# Reshaping a minibinder for a putative antirepressor

The surface this binder covers on its target, a putative antirepressor, combines an exposed strand edge with loops rich in aromatic side chains. The 81-residue minibinder lays a strand along that edge and meets the loops with its sheet and helices.

Target: MEIKDIKEETVSYFIKEADTARKDYNNRIKNLTNKFFKDNNIPLKVGDRVMVVNGKVGTIVSLHDEPCKYFRYYKYIPMIKIELDENKDLKYFASLTNIKKI

Starting binder: SKWIPVYQDEDATIYMMYDAELEILYFLVVDKNGKETLDVNSVKGMTEEDILEFIDNNAANEEVAEALKSGLPRVLEEGRQ

This is the structural model for those sequences.
């Protein structure tokens, strides 16, 4: 069997299956995060105003977001995505223990 | 405190900075288009060994983990200046 004999539809099938697996993983992580928040009575939701441990203030925009390809948030505590008042273009993340609702 | 580059590949550069006053370790990723992602992590009460373990557990792969850990002593020293 030579590499050039691999049909394009065989490659496309693999790509589709890999994408499905990624989506399933992301959905599972989202569900686990939601369950963690509910089970521990963590009173944070999208739209909440928060202060980060460095004094910066912002609004929660996601309790779950796709990881940066260099980091795996979900081994520990979900990283909260925050839209900072001072710079809304910066993708800003802080762990649950580094923020307080205000 | 200074942003210290600790890892680079064809897609991005990762910088670290330590704020000794607040005991916060920052991770900044700047991609090839200049888009920035900043992660904020309190390390208050953590030893250097604790921080190394944190990096091991949160880096996406061994290559990134080793680069960040290798740069950490310099990042901590620079932040104390």
């Amino acid at each position: 069997m030579e590499i050039k004999d691999i049909k394009e539809e065989t490659v496309s099938y693999f790509i589709k299956e890999a994408d499905t697996a990624r989506k399933d993983y992301n959905n599972r992580i989202k569900n686990l995060t939601n369950k963690f928040f509910k089970d521990n009575n963590i009173p944070l939701k999208v739209g909440d105003r928060v202060m980060v441990v460095n004094g910066k203030v912002g609004t929660i925009v996601s309790l779950h977001d796709e990881p940066c390809k260099y980091f795996r948030y979900y081994k520990y505590i979900p990283m909260i995505k925050i839209e900072l008042d001072e710079n809304k273009d910066l993708k800003y993340f802080a762990s649950l223990t580094n923020i307080k609702k205000i | 405190s200074k942003w210290i580059p600790v890892y680079q590949d064809e897609d991005a550069t990762i910088y670290m900075m330590y704020d000794a006053e607040l005991e916060i370790l920052y991770f900044l990723v700047v991609d090839k288009n200049g888009k920035e992602t900043l992660d904020v992590n309190s390390v208050k009460g953590m030893t250097e060994e604790d921080i190394l373990e944190f990096i091991d557990n949160n880096a996406a792969n061994e290559e990134v983990a080793e680069a960040l850990k290798s740069g950490l002593p310099r990042v901590l020293e620079e932040g104390r200046q």

All structures here are computed, and every outcome comes from comparing predicted interfaces, with nothing measured. Each step mutates the parent, meaning the best design so far. Mutated residues belong to the binder.

## 1. Asp9 to Ser

Problem: Asp9, in the first strand, touches and hydrogen-bonds to target Tyr70. Can serine do that job?

Solution: The mutant ranks lower, and the model cannot place it reliably. Serine may be too short to reach the tyrosine.

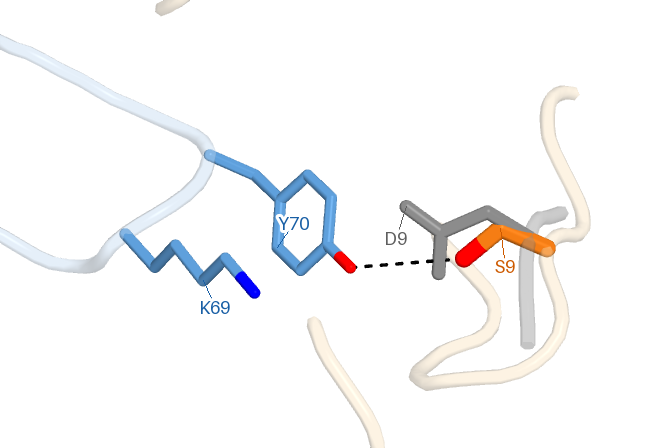
Asp9 to Ser near target Lys69 and Tyr70, with the old side chain gray, the new one orange and the target blue. Throughout, dashed lines are the polar contacts of just the one model drawn; the text goes by what most predictions agree on, which may be fewer bonds.

## 2. Ala12 to Gly, Val64 to Thr

Problem: Ala12, in the second strand, rests against target Tyr70, which Val64 in the second helix only grazes. What do glycine and threonine do here?

Solution: They give a poorer predicted binder with an uncertain pose. Both remove nonpolar surface near the ring, but either could be responsible.

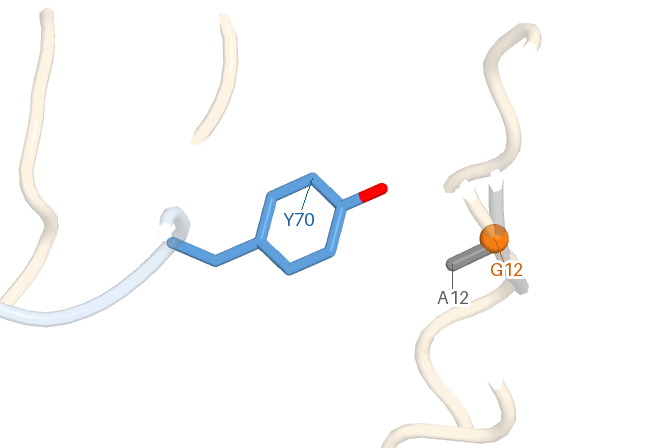
Ala12 to Gly beside target Tyr70.

## 3. Val40 to Ala

Problem: Val40, in the fourth strand, contacts target Val52 and Tyr92 and makes backbone hydrogen bonds with Phe93 and Asn98. Is alanine enough?

Solution: The change is predicted to weaken binding, and no dependable pose emerges. Alanine probably leaves this hydrophobic spot underfilled.

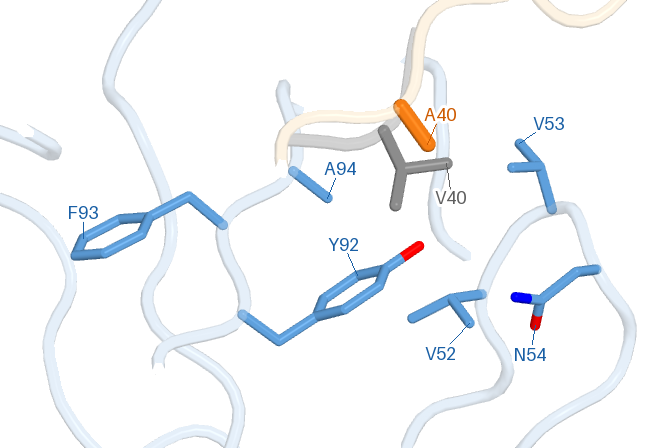
Val40 to Ala among target Val52, Tyr92 and their neighbors.

## 4. Ile24 to Met

Problem: Ile24, in the third strand, lies against target Val53 and Asn54. How does methionine compare?

Solution: It ranks lower, with its placement unresolved. A flexible chain may support this contact less well than branched, strand-favoring isoleucine.

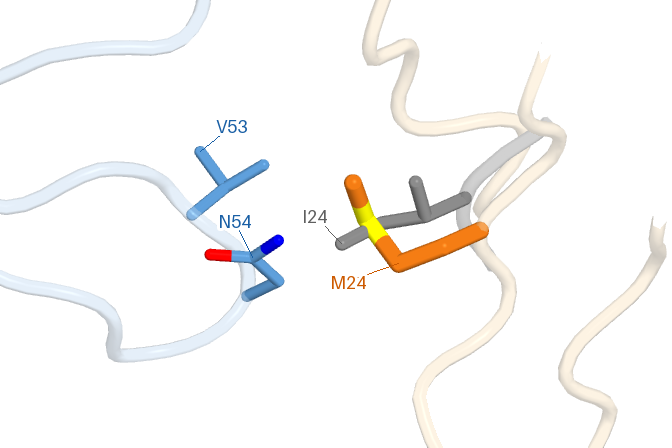
Ile24 to Met beside target Val53 and Asn54.

## 5. Ile14 to Thr, Ala59 to Val

Problem: Ile14, in the second strand, touches target Tyr70, while loop residue Ala59 hydrogen-bonds to Arg72 through the backbone. What if they become threonine and valine?

Solution: Predicted binding weakens and the pose is doubtful. Polarity beside Tyr70 or branching in the loop could each be the cause.

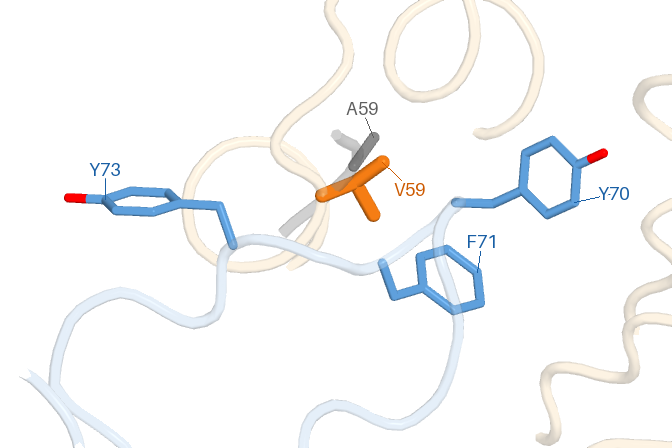
Ala59 to Val near target Tyr70, Phe71 and Tyr73.

## 6. Leu38 to Ile, Ser42 to Pro

Problem: In the fourth strand, Leu38 contacts target Leu90 and Tyr92 and pairs backbones with Lys91 and Phe93. Ser42 has a backbone hydrogen bond to Asn98. How do isoleucine and proline fare?

Solution: The pair ranks lower and cannot be docked with confidence. Proline lacks a backbone NH and may distort the strand, though its effect is not isolated.

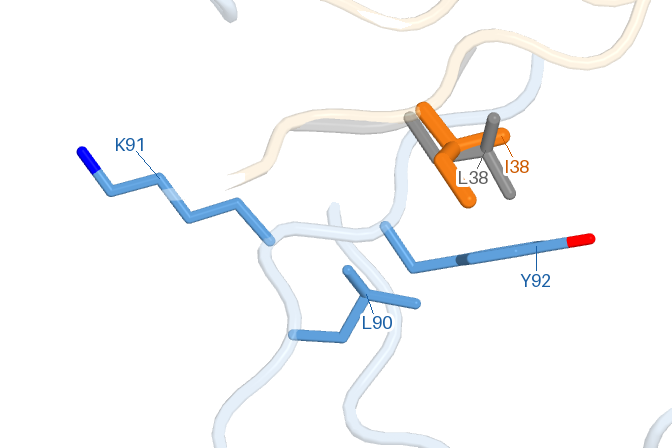
Leu38 to Ile beside target Leu90, Lys91 and Tyr92.

## 7. Ala12 to Leu

Problem: Ala12 offers target Tyr70 just a methyl group. What happens with leucine?

Solution: This is a far poorer predicted binder, without a settled pose. The larger side chain probably crowds the tyrosine.

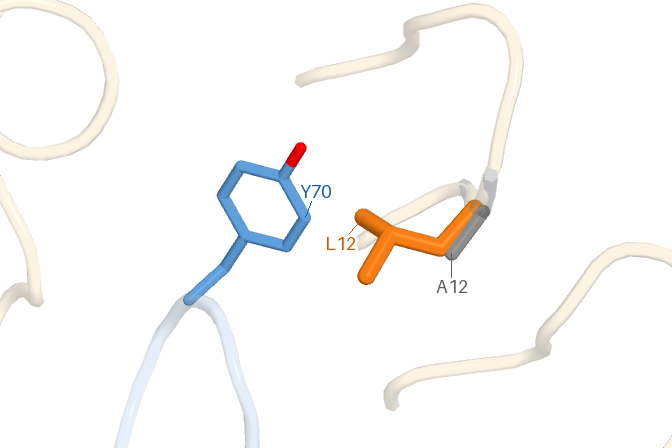
Ala12 to Leu beside target Tyr70.

## 8. Ala12 to Phe

Problem: Aromatic rings can stack. Does phenylalanine suit the place where Ala12 meets target Tyr70?

Solution: It ranks far lower, and its position on the target is unclear. Together with leucine, this suggests there is room for only a small side chain.

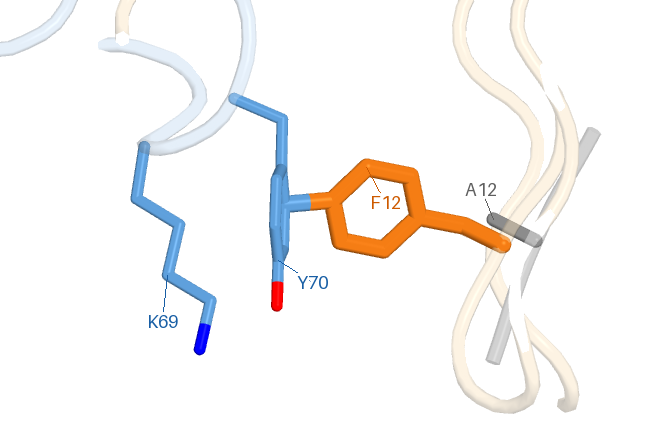
Ala12 to Phe near target Lys69 and Tyr70.

## 9. Ala59 to Asn

Problem: Ala59 reaches target Arg72 through a backbone hydrogen bond. What does an asparagine side chain change?

Solution: The mutation is predicted to weaken binding and leaves the pose uncertain. The contacts offer no clear explanation, though the loop may prefer a small residue.

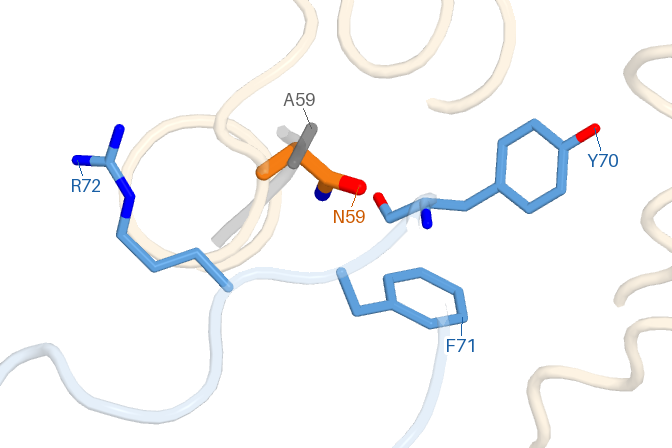
Ala59 to Asn near target Tyr70, Phe71 and Arg72.

## 10. Glu36 to Val

Problem: Glu36, in the fourth strand, pairs its backbone with target Lys91. How does valine perform there?

Solution: The design ranks far lower, with no trustworthy placement. Valine could form the same backbone bond, so the contacts do not explain the drop.

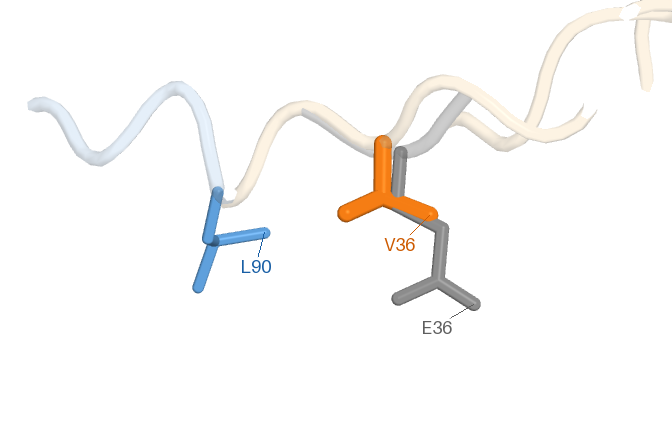
Glu36 to Val near target Leu90.

## 11. Ile14 to Leu

Problem: Ile14 sits against target Tyr70. Does its isomer leucine behave differently?

Solution: The ranking is essentially unchanged, so the parent stays. Leucine also touches Tyr70, suggesting that either hydrophobic shape serves.

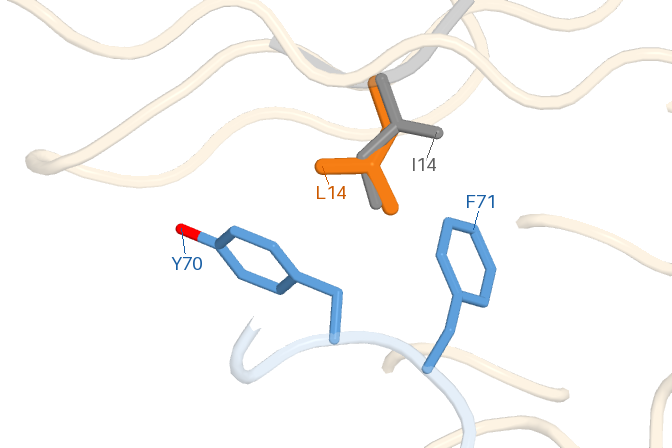
Ile14 to Leu beside target Tyr70 and Phe71.

## 12. Asn57 to His, Asn58 to Ile

Problem: In the first helix, Asn57 brushes target Arg72 and Lys75, and Asn58 shares a backbone hydrogen bond with Arg72. What do histidine and isoleucine bring?

Solution: The result is a better predicted binder and becomes the parent. Ile58 keeps the backbone bond and nestles against target Phe71, Tyr73 and Tyr76, while His57 only skims Arg72, Lys75 and Tyr76.

Elsewhere, binder Phe27 gains contact with target Tyr73, Val40 reaches Ala94, and Asn41 hydrogen-bonds to Tyr73. Binder Ser42 loses its bond to Asn98. Covering aromatic rings with a hydrophobic side chain is a plausible reason for the gain, but neither mutation is tested alone.

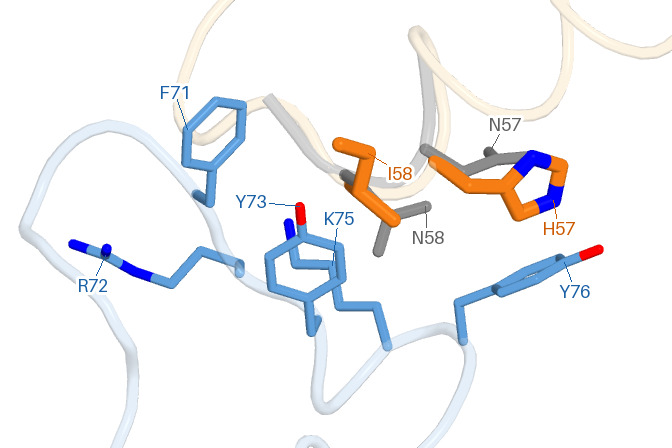
Asn58 to Ile and Asn57 to His near target Phe71, Arg72, Tyr73, Lys75 and Tyr76.

## 13. Leu38 to Val

Problem: Leu38 touches target Leu90 and Tyr92 and pairs with Lys91 and Phe93. What does the shorter valine do?

Solution: Valine ranks higher and is carried forward. It keeps those contacts, although binder Phe27 no longer touches target Tyr73. Its compact, strand-favoring shape may help the pairing. Isoleucine also favors strands, but in step 6 it came with a proline that may have masked any benefit.

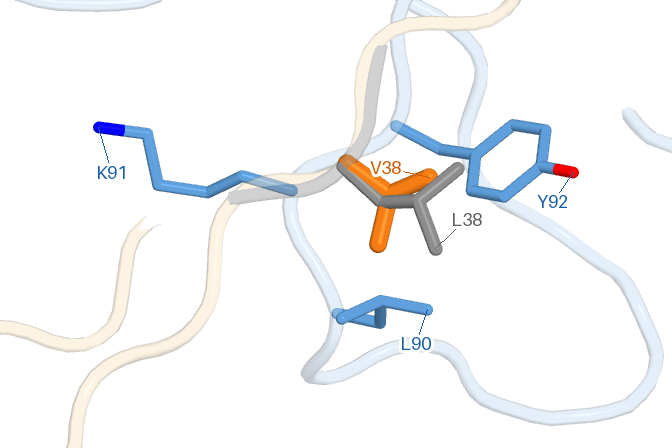
Leu38 to Val beside target Leu90, Lys91 and Tyr92.

## 14. Phe27 to Pro

Problem: Phe27, in the third strand, meets target Phe71. Can proline's ring stand in?

Solution: Binding is predicted to weaken sharply, and the model finds no reliable arrangement. Proline removes the aromatic ring and probably disrupts the binder's sheet too.

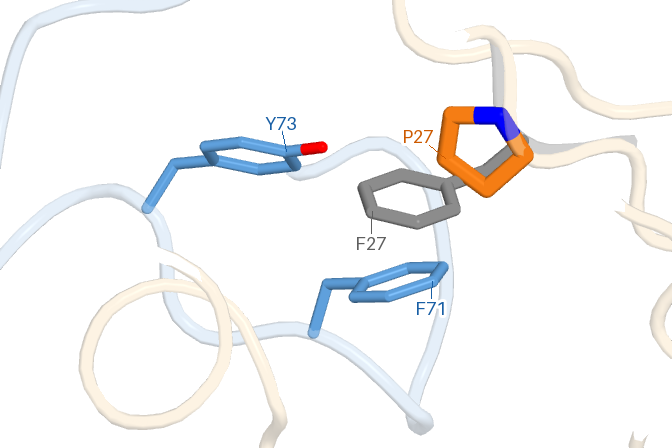
Phe27 to Pro, laid onto the parent's pose, near target Phe71 and Tyr73.

## 15. Asp39 to Met

Problem: In the current parent, Asp39 of the fourth strand touches target Pro67 and Tyr73 and hydrogen-bonds to the latter. How does methionine compare?

Solution: It is predicted to strengthen binding and joins the parent. Met39 gives up the hydrogen bond but contacts target Pro67, Phe71, Tyr73 and Met79. Binder Ser42 regains its bond to Asn98, while Ala60 loses contact with Arg72. A flexible, nonpolar chain likely suits this greasy patch better than a charge.

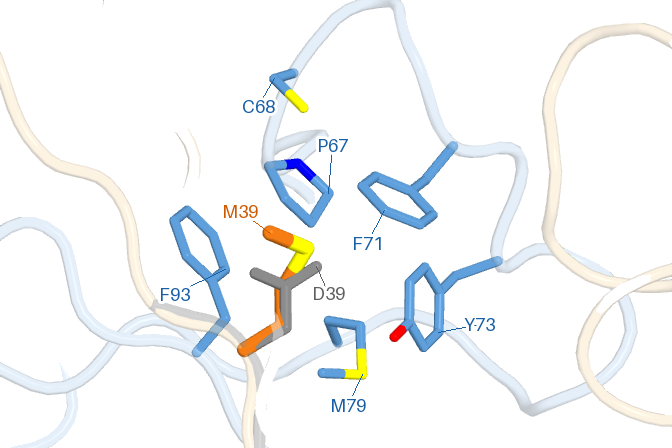
Asp39 to Met among target Pro67, Phe71, Tyr73, Met79 and their neighbors.

## 16. Val40 to Thr

Problem: Val40 now contacts target Val52, Tyr92 and Ala94 and pairs with Phe93. What happens with threonine, similar in shape but polar?

Solution: The mutant ranks far lower. Thr40 keeps the pairing and the Tyr92 contact, even hydrogen-bonding to that tyrosine, but loses Val52 and Ala94. Binder Met39 also loses Tyr73. As with alanine, reduced hydrophobic contact is the likely cost, and the new bond does not repay it.

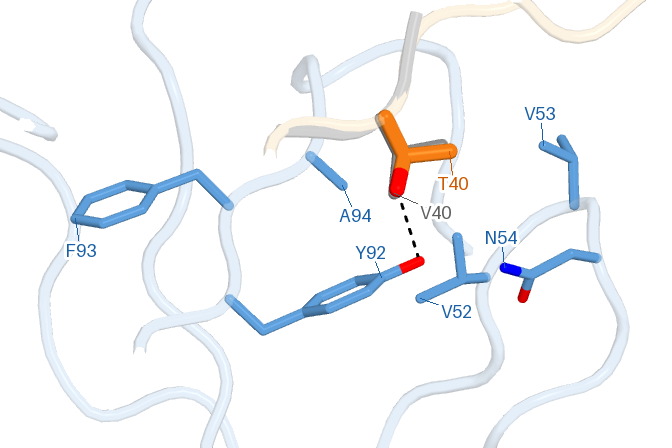
Val40 to Thr among target Val52, Tyr92, Ala94 and their neighbors.

## What this target wants

The best design comes from step 15 and carries Leu38 to Val, Asp39 to Met, Asn57 to His and Asn58 to Ile. It ranks far higher than the start, with a confidently predicted interface.

Final binder: SKWIPVYQDEDATIYMMYDAELEILYFLVVDKNGKETVMVNSVKGMTEEDILEFIDHIAANEEVAEALKSGLPRVLEEGRQ

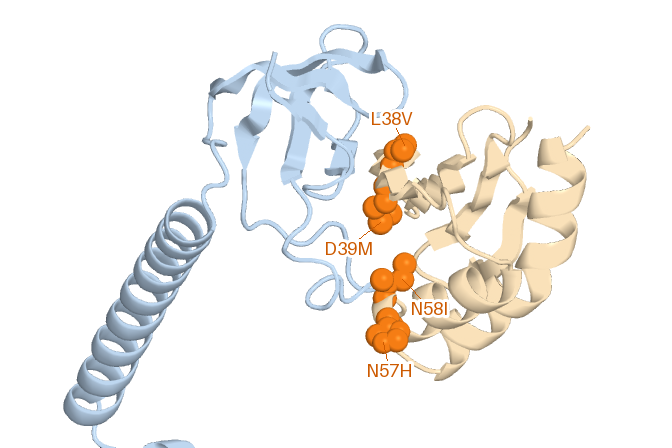
The final complex, with the target pale blue, the binder pale orange and the mutated side chains as orange spheres.

The predictions favor a binder strand paired with target Lys91 and Phe93, with compact, nonpolar valines at binder positions 38 and 40. They also favor hydrophobic cover for the target's aromatic loop: Met39 and Phe27 against Phe71, and Ile58, introduced alongside His57, against Phe71, Tyr73 and Tyr76.

Around target Tyr70, they favor hydrogen-bonding Asp9, small Ala12, and isoleucine or leucine at binder position 14. Binder Ile24, Glu36 and Ala59 are best kept, on the limited substitutions tried. The changes to avoid are bulk at position 12, a smaller or polar side chain at 40, and proline in the strands.